# Substitutions in a nanobody against a BlaI/MecI/CopY regulator

The target was a BlaI/MecI/CopY family transcriptional regulator from Eubacteriales.

Target sequence: MKKPFVLTPSEEDLMNIFWLENRPLTSVELTELSKEHGWNQEYILNMLRSIKKKGMVEVCGTVQYNKQYARSFCYCVSRAAYAAKLAASVGIDRSMLAETIDALVKNVCQTEDTAGCVEEVLQELKK

Starting nanobody, numbered sequentially rather than by an antibody scheme: QVQLVESGGGLVQPGRSLRLSCAASGYALDFGTMAWYRQAPGKQRELVASITLPGVTNYADSVKGRFTISRDNGKNTVYLQMNSLKPEDTAVYYCNVGTEDYWGQGTQVTVSS

All structures, and all gains, losses or ties in binding, were computed rather than measured.

## Step 1: L29Y

Leu29, in the binder's CDR1, only grazed target Ala81. With tyrosine there, the design ranked about the same, and the starting sequence remained the reference. The larger ring lay against target Ala81, Ala84 and Lys85, but this added helix contact brought no clear benefit.

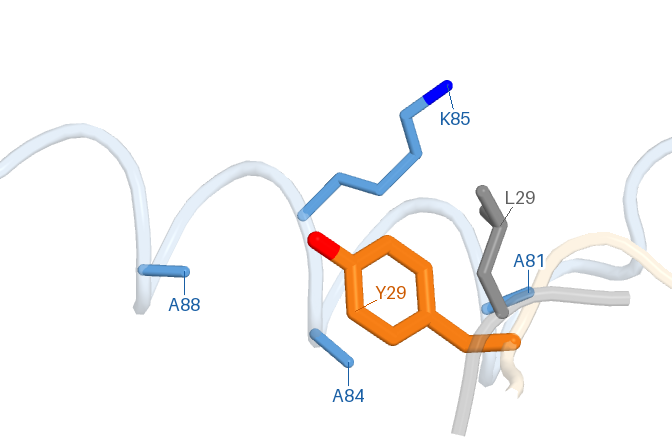
L29Y near target Ala81, Ala84 and Lys85, with the old side chain gray, the new one orange and target residues blue. Dashes in these pictures mark polar contacts in a single prediction; the description keeps to bonds found in a majority of the models.

## Step 2: L29E, F31S, T52S and V56F

Binder Leu29 and Phe31 lightly touched target Ala81 and Cys76, respectively. In CDR2, Thr52 rested on target Cys74 and Val56 on target Pro24. The variant ranked far worse and was dropped. It had no reliable modelled position on the target, so contacts could not explain the loss.

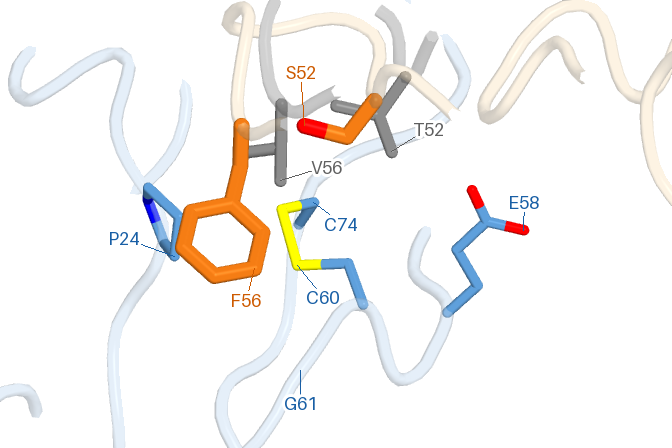
V56F and T52S near target Pro24, Cys60 and Cys74.

## Step 3: L29M and T33V

Binder Leu29 skimmed target Ala81, while Thr33 hydrogen-bonded to target Glu58. The pair gave a poorer predicted binder and was not kept. Its placement was uncertain. Valine resembles threonine in shape but lacks the hydroxyl, so a lost hydrogen bond was plausible, although L29M may also have contributed.

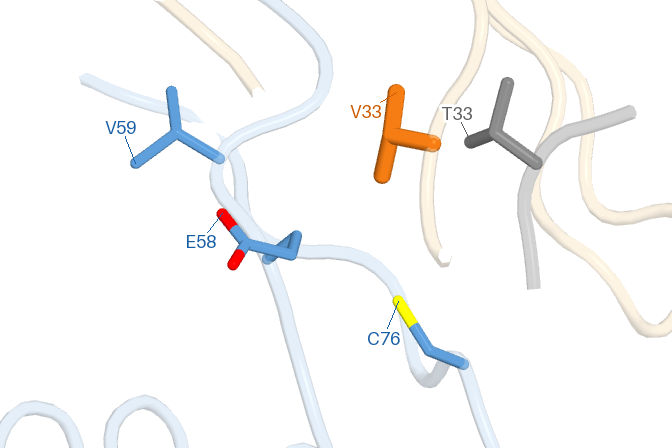
T33V beside target Glu58, Val59 and Cys76.

## Step 4: L29Y and D30G

Next to Leu29 and its marginal contact with target Ala81, binder Asp30 also met Ala81 and hydrogen-bonded to the backbone and side chain of target Ser78. This design ranked better and became the reference.

Tyr29 lay against target Ala84 and Lys85, Gly30 made no lasting contact, and binder Thr33 gained a backbone hydrogen bond to target Glu58. Since L29Y alone had been neutral, D30G made the difference, at least alongside Tyr29. Glycine's flexibility may have let the loop settle in a way that outweighed the lost bonds.

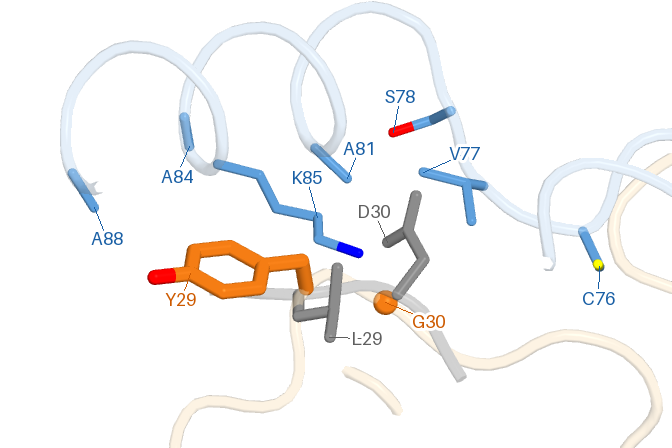
L29Y and D30G near target Ser78, Ala81, Ala84 and Lys85.

## Step 5: T33I

Binder Thr33 now held target Glu58 through both backbone and side chain. Isoleucine ranked worse, so threonine stayed. Ile33 preserved the backbone bond but offered only nonpolar packing in place of the hydroxyl's bond, probably a poor exchange beside a carboxylate.

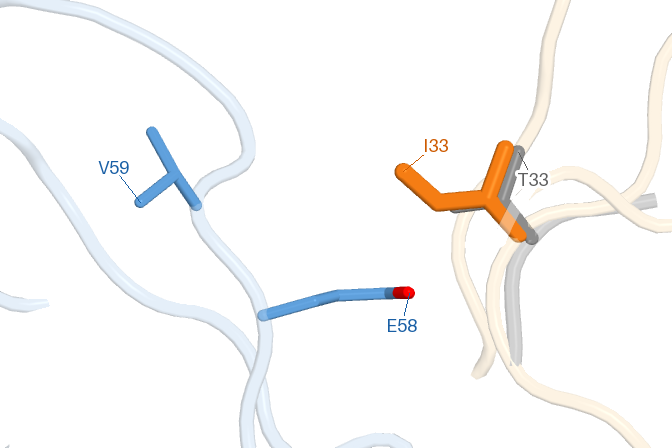
T33I beside target Glu58 and Val59.

## Step 6: G32Y, T52L, L53I and P54D

Binder Gly32 brushed target Glu58 and Cys76, and Thr52 met target Cys74. Leu53 lay along target Tyr75 to Ser78, and Pro54 against target Asn22, Cys74 and Tyr75. The result was a far poorer predicted binder and was discarded. No dependable complex emerged. Crowding at position 32 or a charge replacing the packed proline could have been responsible.

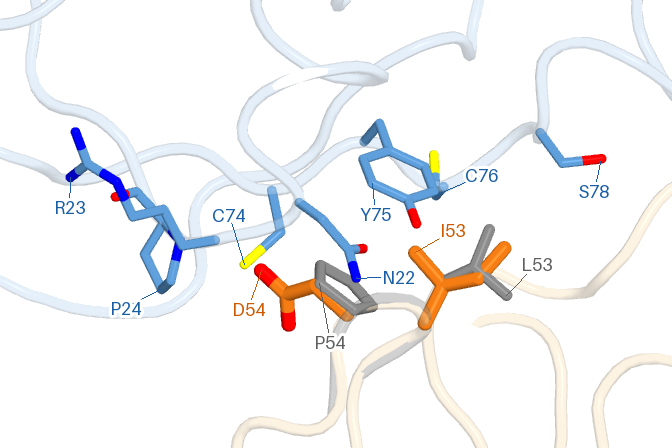
L53I and P54D laid onto the earlier design's pose, near target Asn22 and Cys74 to Cys76.

## Step 7: T52P

Binder Thr52 sat against target Cys74. Proline ranked better and was carried forward. Pro52 reached target Cys60 as well as Cys74, and binder Pro54 gained contact with target Arg23. The nonpolar ring likely suited these strand cysteines, and its restricted backbone may have steadied CDR2.

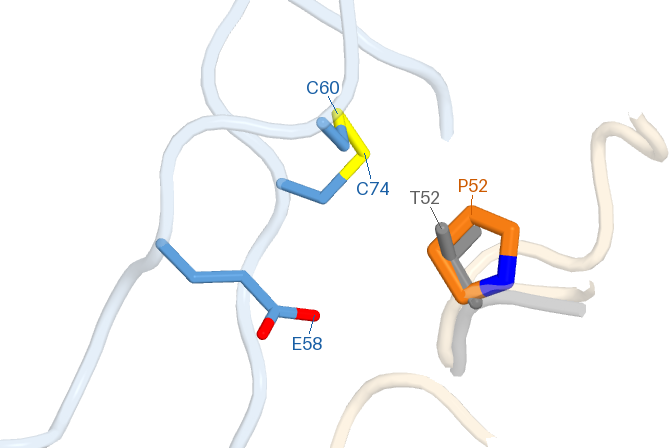
T52P near target Glu58, Cys60 and Cys74.

## Step 8: Y27R, P54Y, V56W and T99Y

Binder Tyr27 and Thr99 made glancing contacts with target Lys85 and Glu58, respectively. Pro54 fitted against target Asn22, Arg23, Cys74 and Tyr75, and Val56 against target Pro24. The combination ranked far worse, leaving the reference unchanged. It could not be placed reliably, perhaps because large aromatics did not fit where compact CDR2 residues had sat.

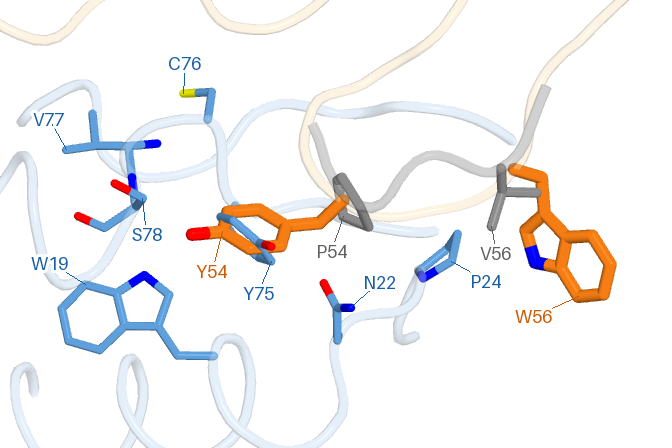
P54Y and V56W laid onto the earlier design's pose, near target Asn22, Pro24 and Tyr75.

## Step 9: Y27D, G32Q, L53F and N58V

Binder Tyr27 grazed target Lys85, and Gly32 grazed target Glu58 and Cys76. Leu53 covered target Tyr75 to Ser78, while binder Asn58 had no stable contact. A far poorer predicted binder resulted and was set aside. Its orientation was unresolved, but extra bulk at positions 32 and 53, both near target Cys76, was a possible cause.

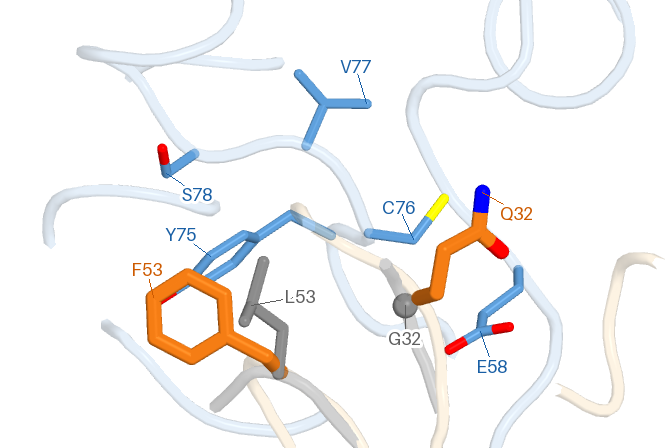
L53F and G32Q laid onto the earlier design's pose, near target Glu58 and Tyr75 to Ser78.

## Step 10: Y29G, F31D, G32A and L53A

Binder Tyr29 leaned on target Ala81, Ala84 and Lys85. Phe31 and Gly32 just reached target Cys76, within the stretch covered by binder Leu53. This variant ranked far worse and was rejected. There was no trustworthy complex to inspect, though trimming Tyr29 and Leu53 presumably removed useful packing surface.

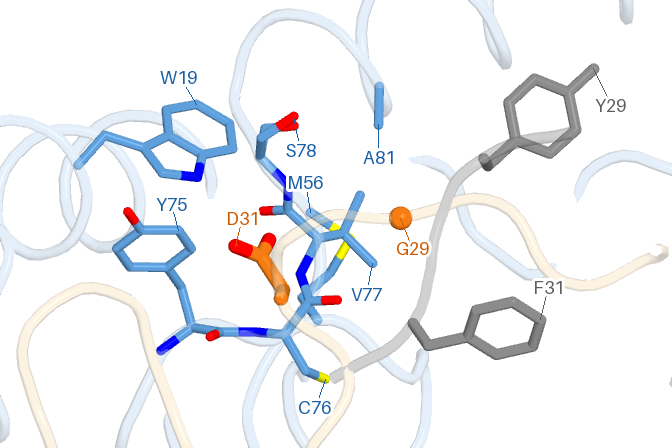
Y29G and F31D laid onto the earlier design's pose, near target Cys76, Ser78 and Ala81.

## Step 11: L53M and P54I

Binder Leu53 and Pro54 together covered target Asn22, Arg23 and Cys74 to Ser78. Replacing them gave a far poorer predicted binder, so both stayed.

Met53 no longer reached target Val77 or Ser78, and Ile54 lost target Cys74. Binder Pro52 and Val56 also parted from target Cys74 and Pro24, respectively. Both replacements were hydrophobic, which suggested that this patch depended on loop shape as well as nonpolar character.

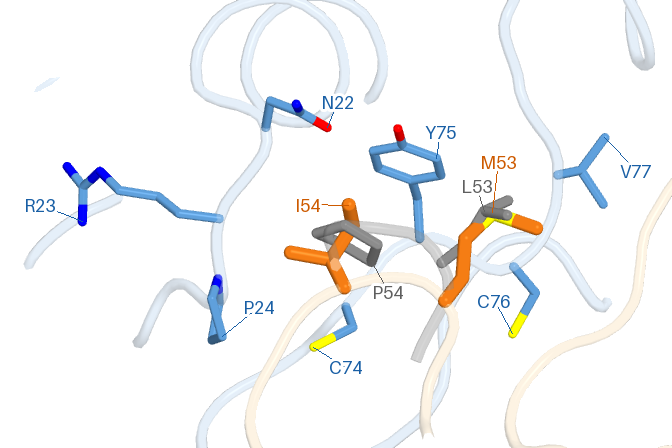
L53M and P54I near target Asn22 to Pro24 and Cys74 to Val77.

## Step 12: Y29L, G30D, P52T and L53G

Binder Tyr29 met the target helix, Gly30 had no steady partner, Pro52 touched target Cys60 and Cys74, and Leu53 spanned target Tyr75 to Ser78. The design ranked far worse and was abandoned. It found no convincing placement. Undoing the earlier gains probably hurt, and the cost of removing the leucine side chain could not be separated from that.

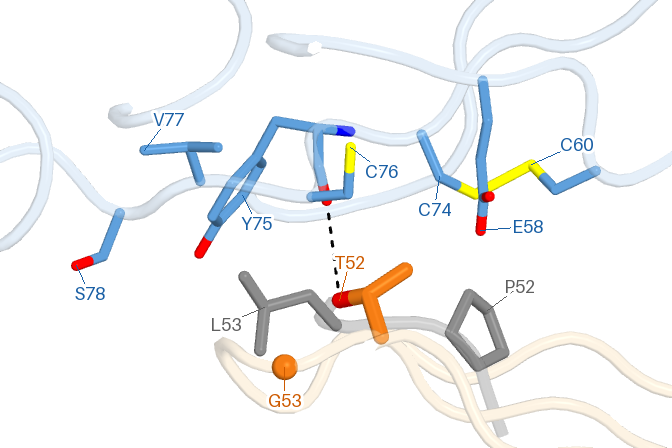
P52T and L53G near target Cys60 and Cys74 to Ser78.

## Step 13: G32R and T33P

Binder Gly32 skimmed target Glu58 and Cys76, and Thr33 hydrogen-bonded to that glutamate. The pair ranked far worse, and the reference held. The modelled arrangement was unreliable. Proline has neither a backbone NH nor a hydroxyl to donate, and arginine may have crowded the space left by glycine.

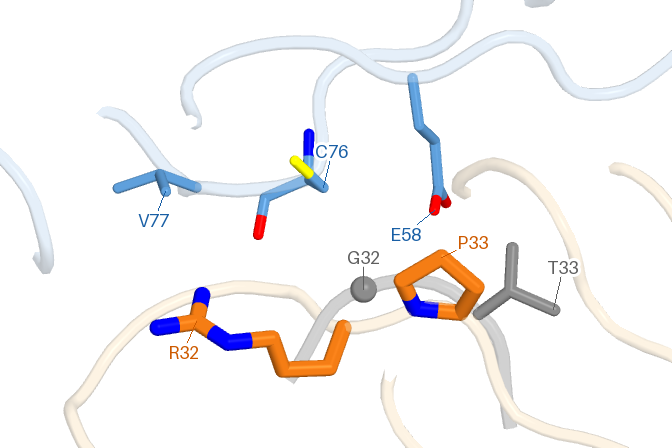
G32R and T33P laid onto the earlier design's pose, near target Glu58, Cys76 and Val77.

## Step 14: Y29F, F31Y, G32R and L53R

Binder Tyr29 rested on the target helix, Phe31 and Gly32 brushed target Cys76, and Leu53 ran along target Tyr75 to Ser78. This was a far poorer predicted binder and went no further. No clear binding mode appeared. Long, charged side chains may have fitted badly near target Cys76, but neither arginine was tested alone.

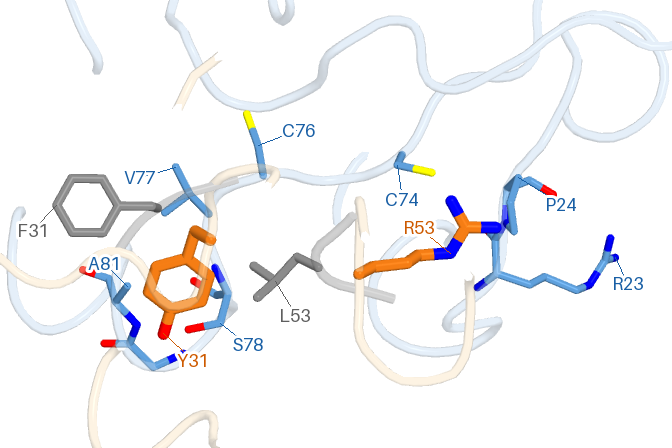
L53R and F31Y laid onto the earlier design's pose, near target Cys74 and Cys76 to Ser78.

## Step 15: T33H

Binder Thr33 engaged target Glu58 with its backbone and hydroxyl. Histidine ranked far worse and was not adopted. His33 still hydrogen-bonded to the glutamate, but the backbone bond was gone. Polarity alone seemed insufficient, with the larger ring perhaps holding the loop away.

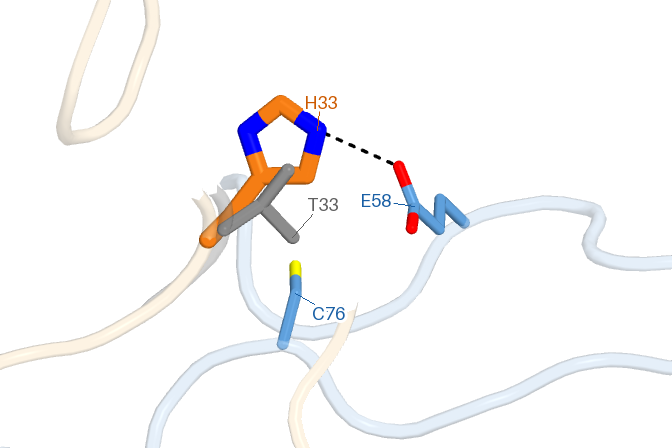
T33H near target Glu58 and Cys76, with the old binder laid onto the new pose.

## Step 16: Y27F, N58H, G98F and E100P

Binder Tyr27 just reached target Lys85, while binder Asn58, Gly98 and Glu100 made no persistent contact. The variant ranked better and became the reference.

In CDR3, Phe98 now lay against target Glu58, and Thr99 gained contact with target Cys76. Binder Phe27, His58 and Pro100 had no steady target partners. Closer CDR3 packing was a likely explanation, possibly helped by a stiffer loop or one less negative charge, but no substitution could be credited individually.

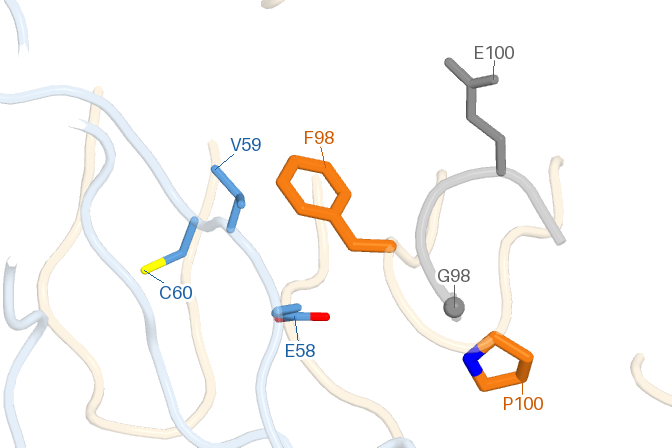
G98F and E100P with target Glu58, Val59 and Cys60.

## The resulting design

The step 16 design was the best overall, carrying Y27F, L29Y, D30G, T52P, N58H, G98F and E100P. It ranked far better than the start, and its interface was predicted with moderate confidence.

Final sequence: QVQLVESGGGLVQPGRSLRLSCAASGFAYGFGTMAWYRQAPGKQRELVASIPLPGVTHYADSVKGRFTISRDNGKNTVYLQMNSLKPEDTAVYYCNVFTPDYWGQGTQVTVSS

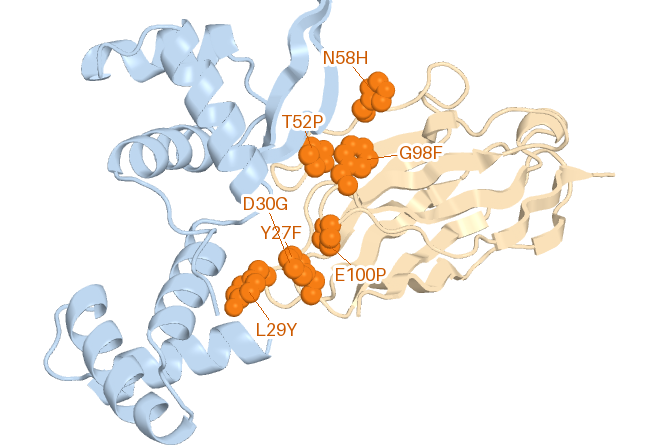
The whole final complex, with the target pale blue, the binder pale orange and side chains that differ from the start as orange spheres.

## What the predictions favored

The predictions favored small hydrogen-bond donors around target Glu58. In the final model, binder Thr33 and Thr99 each bonded to it through backbone and side chain, with Phe98 packed alongside. Both isoleucine and histidine at position 33 ranked below threonine.

In CDR2, they favored compact, nonpolar side chains: Pro52 on target Cys74, Leu53 on target Tyr75 and Cys76, Pro54 on target Asn22, Arg23, Cys74 and Tyr75, and Val56 on target Pro24. In CDR1, aromatic Tyr29 met target Lys85 and was favored when paired with flexible Gly30.

The changes to avoid were replacing binder Thr33 and, less certainly, Phe31, Gly32, Leu53, Pro54 or Val56. Every variant altering the latter group ranked far worse, but always with several substitutions at once, so the tolerance of each position remained unknown.